Walking a minibinder across a CdiI immunity protein, one step at a time

The target is a CdiI immunity protein domain-containing protein from Gammaproteobacteria, possibly one domain of it: MSRESELRDEFPILAYLLECWYYQGIWTEFKNDEEIWEKAFESAESHGLLAAFNESSTMLGRSETEIHEFIQLFSEANLNADVSYSKEWLYKLYHWLKSRCSGKVL
The binder is an 88-residue helical minibinder, and this is its starting sequence: MSDFKDPKLVDELKEALKEASKEMGIKPSPSQIKRQLSKGVNNMSEEDAKKIVELIKETGDEKKKFRAVVMIANGKSAEDIIEYLESN

Predicted structure:
């Protein structure tokens, strides 16, 4: 199984987010990451948001190089040419997902 | 829409995604996914598209279904999708 296929198996929701929502031209439609995330997860159920949050938490435990590699593999937007920006993006996503999970009655 | 190779193939993929999305708890945008799926199916042979739909219908793993449909929508090659679906 290829490295890409392994990452899709482990991080199916993050891969979905990057592949479907981080395409070339995305910034003509959205002003910032939070607008993208609101749209991508607008109909998500509680267990889906929790799974997405757990994926982000798991990926944050990986090295900065691995985080960057993951984002470069799945995003078509020229997202984060610098390794530190890749981790910052994921950290923001992690906290956004955390607040969404905490704000919902489970 | 009516300009697909076989509109049933796209409909079957949409249905598979709908069921897998319930399991995943993530509902892709219907309009975005519909357009992306049509493009993905039209970029492969009808023979490959039919094989992929059959492999997706045969899998019992909803996570694998979700991922395979997303691969189609993102223009992955039929060879890569078939290899993924046939892997253990």
């Amino acid at each position: 199984m290829s490295r890409e296929s392994e990452l899709r198996d482990e991080f199916p929701i993050l891969a979905y987010l990057l592949e479907c929502w981080y395409y070339q031209g995305i910034w003509t439609e959205f002003k910032n990451d939070e607008e993208i995330w609101e749209k991508a997860f607008e109909s998500a159920e509680s267990h889906g948001l929790l799974a997405a949050f757990n994926e982000s938490s798991t990926m944050l435990g990986r090295s900065e190089t691995e985080i960057h590699e993951f984002i470069q593999l799945f995003s078509e937007a020229n997202l984060n040419a610098d390794v530190s920006y890749s981790k910052e993006w994921l950290y923001k996503l992690y906290h956004w997902l955390k607040s969404r999970c905490s704000g919902k009655v489970l | 829409m009516s300009d697909f190779k076989d509109p049933k193939l796209v409909d079957e993929l949409k249905e598979a995604l709908k069921e897998a999305s319930k399991e995943m708890g993530i509902k892709p945008s219907p309009s975005q996914i519909k357009r992306q799926l049509s493009k993905g199916v039209n970029n492969m042979s009808e023979e490959d598209a039919k094989k992929i739909v059959e492999l997706i219908k045969e899998t019992g793993d909803e996570k694998k279904k979700f991922r395979a449909v997303v691969m189609i929508a993102n223009g992955k090659s039929a060879e890569d999708i078939i290899e993924y679906l046939e892997s253990n």

Everything here is computed: the structures and the outcomes both come from a model's judgement of the interface, and nothing has been measured.

In the starting model, the end of the binder's helix 1 and the loop after it sit against the target's Ile13, Tyr16, Glu45 and His47. The backbones of Lys22, Glu23 and Gly25 hydrogen-bond to His47, while Ile26 nestles against Ile13, Tyr16, Phe41 and Gly48. Helix 4 covers another stretch of the target: Arg67 forms a salt bridge with Asp9 but also sits close to the like-charged Arg8, and Phe66 rests on Tyr16. Each step below is compared with the working design, meaning the best one so far.

Step 1 combines Glu23Asp, at the end of helix 1, with Pro28Leu, in the loop that follows. The pair is predicted to be strongly deleterious, so the working design stays as it is. Glu23 offers its backbone to the target's His47, and Pro28 lies on Tyr16. The model can't place the variant with confidence, so there are no new contacts to explain the drop. One possible factor is that leucine is more flexible than proline in this loop.

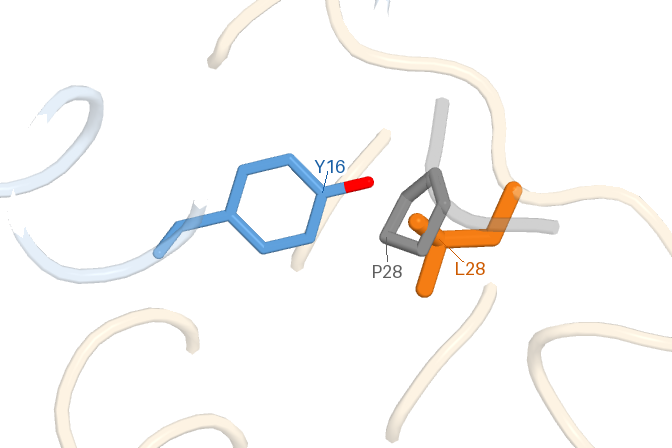
Close-up of Pro28Leu near the target's Tyr16, with the old side chain in gray, the new one in orange and the target in blue. In every panel, a dashed line is a polar contact in that particular model; the discussion ignores those that don't recur across predictions.

Step 2 brings Arg67Lys and Asn74Tyr, both on helix 4. It ranks far lower than the working design and is dropped. Arg67 has its salt bridge to the target's Asp9, and Asn74 rests against Glu19. The variant's placement is again uncertain. Lysine keeps the positive charge, which suggests that charge alone is not enough at 67, though Asn74Tyr may be the culprit instead.

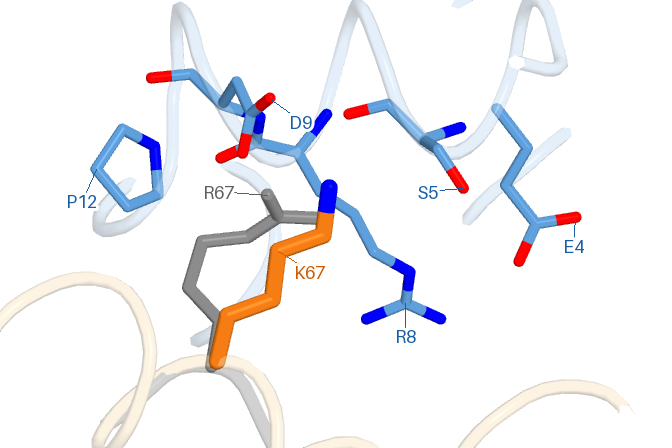
Arg67Lys beside the target's Arg8, Asp9 and Pro12, with the variant laid onto the earlier design's pose.

Step 3 makes three mutations: Lys27Val in the loop, plus Arg67Tyr and Met71Tyr on helix 4. Together they are expected to hurt, though less severely than the previous pairs, and the working design is kept. Lys27 touches the target's Ser43, and Met71 sits on Arg8. The model gives no reliable new contacts. Valine does remove a positive charge close to acidic target residues such as Glu45, which may be part of the cost.

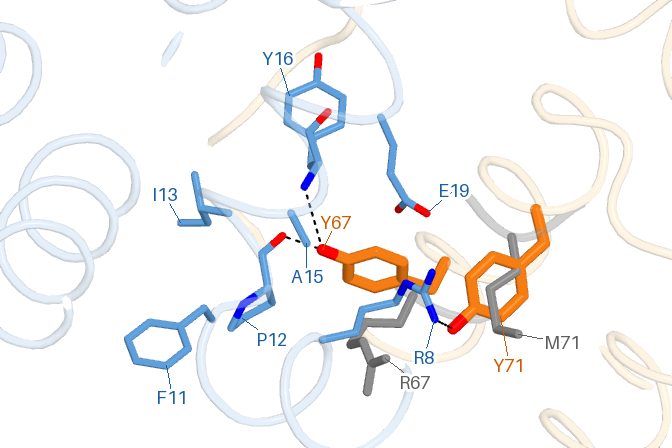
Arg67Tyr and Met71Tyr near the target's Arg8, Pro12, Tyr16 and Glu19.

Step 4 puts two aromatic rings in the loop, Ile26Tyr and Pro28Phe. It underperforms badly in silico, and the working design doesn't change. Ile26 fills a mostly greasy spot between Ile13, Tyr16 and Phe41 of the target. No trustworthy arrangement emerges for the new rings; a likely reason is that they are too bulky for this spot.

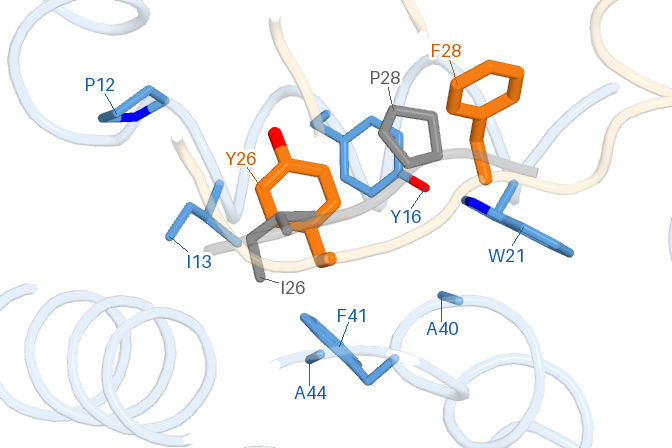
Ile26Tyr and Pro28Phe near the target's Ile13, Tyr16, Trp21 and Phe41.

Step 5 joins Met24Pro on helix 1, Arg67His on helix 4 and Lys76Arg in the loop after helix 4. The set ranks far lower and isn't carried forward. Met24 rests on the target's Pro12 and Ile13, and Lys76 pairs with Glu4. The new placement is uncertain, but proline tends to disrupt helices, so Met24Pro is a plausible suspect. Lys76Arg keeps its charge and can't be judged from this step.

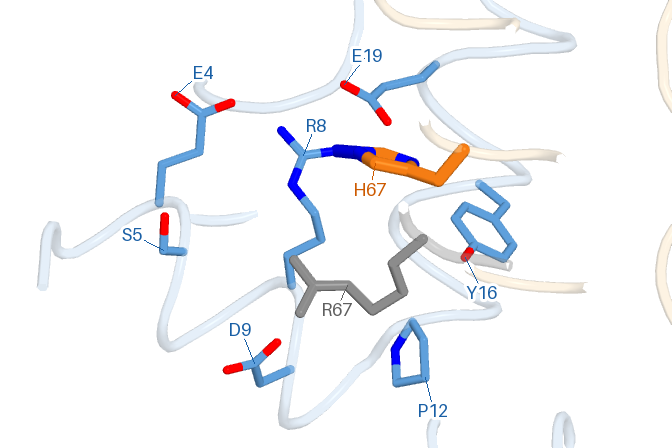
Arg67His near the target's Arg8, Asp9, Pro12 and Glu19.

Step 6 pairs Gln36Arg on helix 2 with Arg67Phe on helix 4. This outperforms the working design by a large margin in silico and becomes the new working design. Phe67 gives up the salt bridge to Asp9 and lies across the target's Arg8, Pro12, Ala15 and Glu19, while the binder's Lys63 now pairs with Asp9. Arg36 rests on Tyr23, where Gln36 only grazed Cys20. Some contacts go, including Lys22's backbone hydrogen bond to His47. A nonpolar ring probably suits the Pro12 and Ala15 surface, but the step doesn't separate the two mutations.

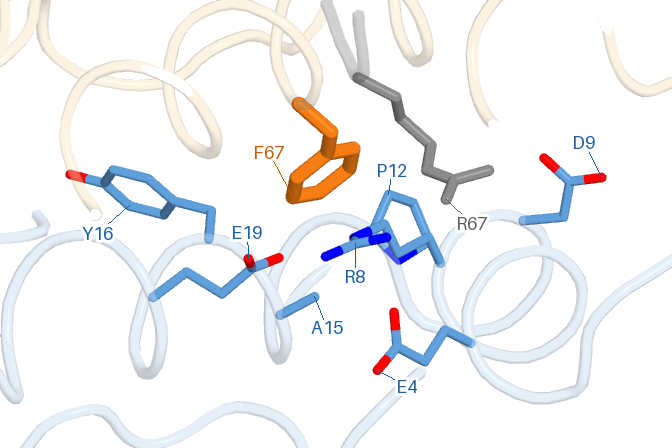
Arg67Phe against the target's Arg8, Pro12, Ala15 and Glu19.

Step 7 changes helix 4 again, with Phe67Tyr and Met71Glu. It is predicted to be strongly deleterious, and Phe67 and Met71 stay. Tyr67 differs from phenylalanine only by a hydroxyl, which may be unwelcome on this largely nonpolar patch. Met71 makes only slight contact with Arg8, and glutamate's opposite charge doesn't rescue the pair. The variant has no dependable placement, so this remains a guess.

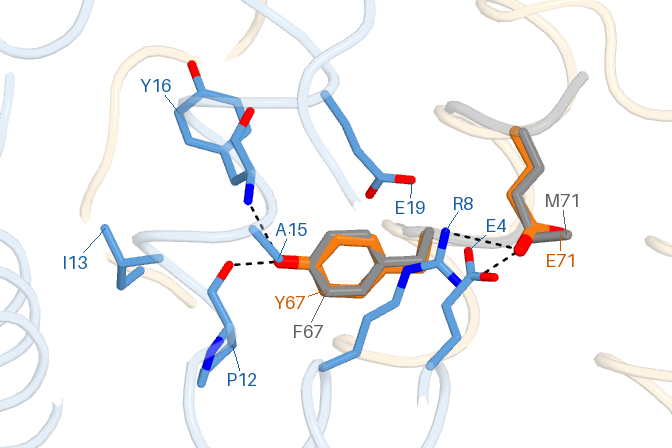
Phe67Tyr and Met71Glu near the target's Arg8, Pro12, Ala15 and Glu19.

Step 8 takes in Lys22Tyr on helix 1, Tyr84His on helix 5 and Asn88Ala at the C-terminus. The trio ranks far lower, and the working design holds. Tyr84 lies on the target's Ser5 and Arg8, whereas Lys22 and Asn88 only brush His47 and Met1. With no confident model of the variant, the cause is open; histidine's smaller ring may cover Ser5 and Arg8 less well.

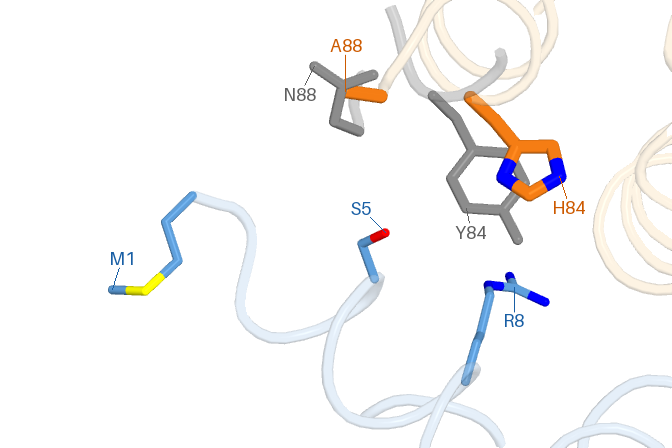
Tyr84His and Asn88Ala near the target's Met1, Ser5 and Arg8.

Step 9 returns to helix 1 with Glu23Asp and adds Arg36Met on helix 2. It is expected to hurt badly, so both original residues remain. Arg36 lies on the target's Tyr23, and Glu23's backbone still bonds to His47. The new placement can't be trusted. Methionine loses arginine's charge, which may matter, but Glu23Asp confuses the reading.

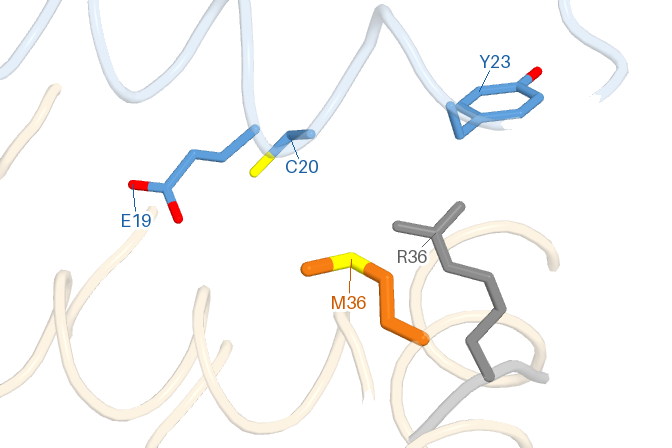
Arg36Met near the target's Glu19, Cys20 and Tyr23, with the variant laid onto the earlier design's pose.

Step 10 introduces Pro7Glu on helix 1, Asn74Arg on helix 4 and Lys76Arg in the next loop. The combination ranks higher and becomes the working design. The binder's Arg74 now forms salt bridges with the target's Glu19 and Glu76, where Asn74 had a hydrogen bond to Glu19's backbone. Arg76 pairs with Glu4 instead of the target's Glu76, and Arg36 picks up a salt bridge to Glu76. Opposite charges are the likely benefit. Residue 7 has no steady contact before or after, so its share is unknown.

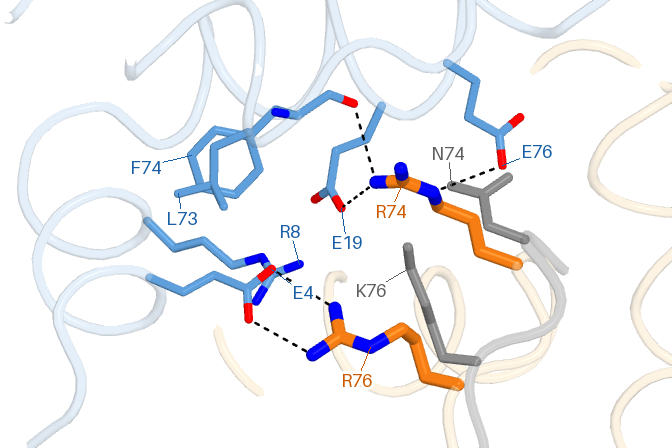
Asn74Arg and Lys76Arg near the target's Glu4, Glu19, Phe74 and Glu76.

Step 11 tests Lys22Arg on helix 1 and Gln32Asn on helix 2. It underperforms in silico and is set aside. Arg22 still only brushes the target's His47, and Asn32 still rests on Tyr23. Arg36 gains hydrogen bonds to the backbones of Glu19 and Cys20, but Ile33 leaves Cys20 and Arg74 loses its bond to the backbone of the target's Phe74. These mixed shifts don't clearly explain the result.

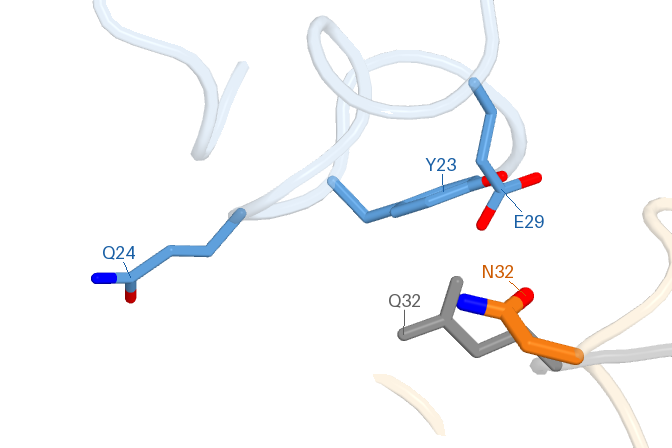
Gln32Asn near the target's Tyr23, Gln24 and Glu29.

Step 12 has Ser29Pro in the loop and Lys51Glu on helix 3. The pair is predicted to be beneficial and is carried forward. Ser29 had no steady contact in the working design, while Pro29 sits on the target's Cys20. Gln32 now hydrogen-bonds to Tyr23 and Glu29, and Lys27 to the backbone of Lys39, though Met24 leaves Pro12. Proline's stiffness may help settle the loop. Residue 51 touches nothing on the target in either version.

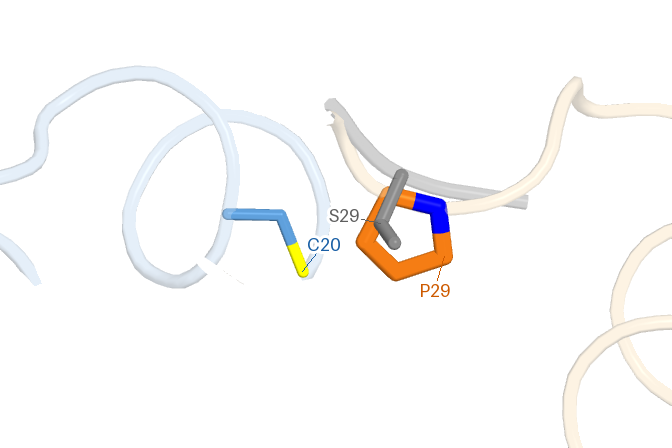
Ser29Pro near the target's Cys20.

Step 13 alters neighbouring loop residues, Pro29Trp and Pro30Phe, along with Ser87Thr near the C-terminus. It ranks far lower, and both prolines stay. Pro30 touches the target's Cys20, Trp21 and Tyr23, but Phe30 makes no steady contact, and Trp29 only skims Trp21. Lys27 and Ile33 lose contacts too. The larger rings seem not to fit here.

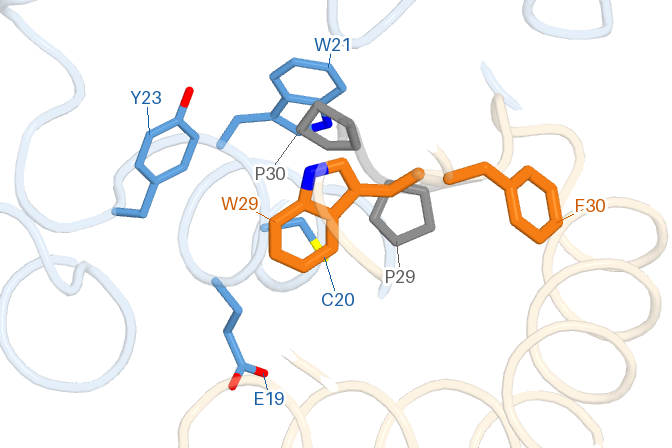
Pro29Trp and Pro30Phe near the target's Cys20, Trp21 and Tyr23, with the old binder laid onto the new pose.

Step 14 swaps in Pro30Val in the loop and Tyr84Lys on helix 5. A strongly deleterious effect is predicted, leaving the working design in place. Val30 loses the whole contact with Cys20, Trp21 and Tyr23. Lys84 hydrogen-bonds to the target's Ser5 but no longer covers Arg8, whose like charge may be unwelcome. The binder also shifts, and Glu23's backbone bond to His47 disappears.

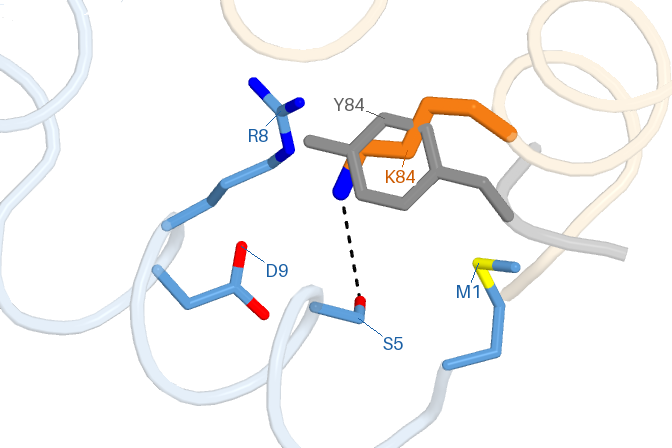
Tyr84Lys near the target's Met1, Ser5, Arg8 and Asp9.

Step 15 includes Ile26Val in the loop, Arg36Lys on helix 2 and Phe67His on helix 4. The result ranks lower, so none is kept. Val26 still meets Ile13 and Tyr16, and Lys36 keeps the salt bridge to the target's Glu76. His67 gains hydrogen bonds to Arg8 and to Pro12's backbone but leaves Tyr16 and Glu19. Its more polar ring may be a poorer match for this surface, although the three mutations can't be told apart.

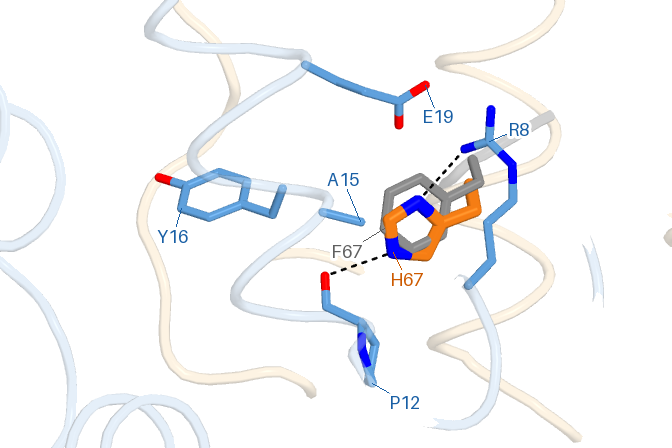
Phe67His near the target's Arg8, Pro12, Ala15, Tyr16 and Glu19.

Step 16 sets Lys22Ile on helix 1 beside Ile26Thr and Lys27Phe in the loop. It is expected to hurt badly, and the working design stands. Phe27 reaches many nonpolar target residues, among them Ile13, Leu17 and Phe41, but Lys27's salt bridge to Glu42 is gone. So are the backbone bonds from Glu23 to His47 and from Gly25 to Glu45. The added greasy contact apparently doesn't make up for these losses.

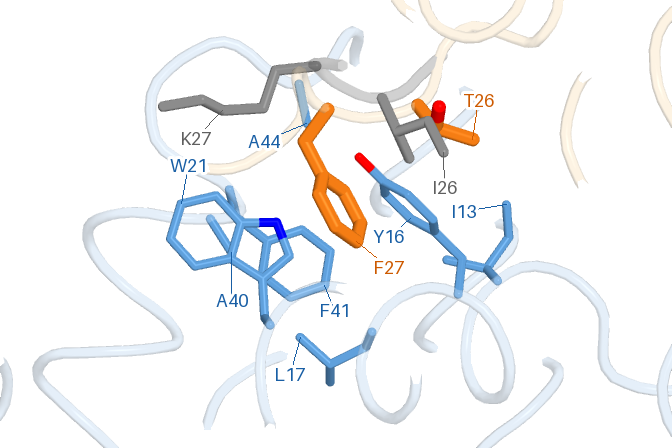
Ile26Thr and Lys27Phe near the target's Ile13, Tyr16, Trp21 and Phe41.

The best design overall is therefore the one from step 12, predicted to be far better than the start. It carries Pro7Glu, Ser29Pro, Gln36Arg, Lys51Glu, Arg67Phe, Asn74Arg and Lys76Arg: MSDFKDEKLVDELKEALKEASKEMGIKPPPSQIKRRLSKGVNNMSEEDAKEIVELIKETGDEKKKFFAVVMIARGRSAEDIIEYLESN

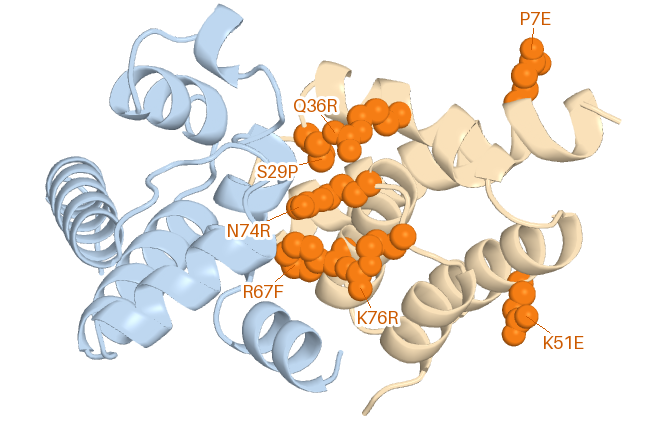
The whole final complex, with the target in pale blue, the binder in pale orange and the side chains that differ from the start as orange spheres.

What does this target want from a binder? The predictions favor a nonpolar aromatic at 67, against Arg8, Pro12, Ala15, Tyr16 and Glu19. Phenylalanine is the only residue there that comes with a gain; arginine was replaced, and lysine, tyrosine and histidine all appear in losing sets. Around the target's Glu4, Glu19 and Glu76, they favor positive charge at 36, 74 and 76, with arginine the version carried forward at each.

In the loop, the predictions favor prolines at 28, 29 and 30, isoleucine at 26 against Ile13 and Tyr16, and lysine at 27 near Glu42. They also favor leaving helix 1 undisturbed where it meets His47, and keeping Tyr84 over Ser5 and Arg8. What to avoid is bulky rings in the loop, a polar ring at 67 and proline at 24. Most of these mutations were tested in company, so treat each lesson as a lead, not a proven single effect.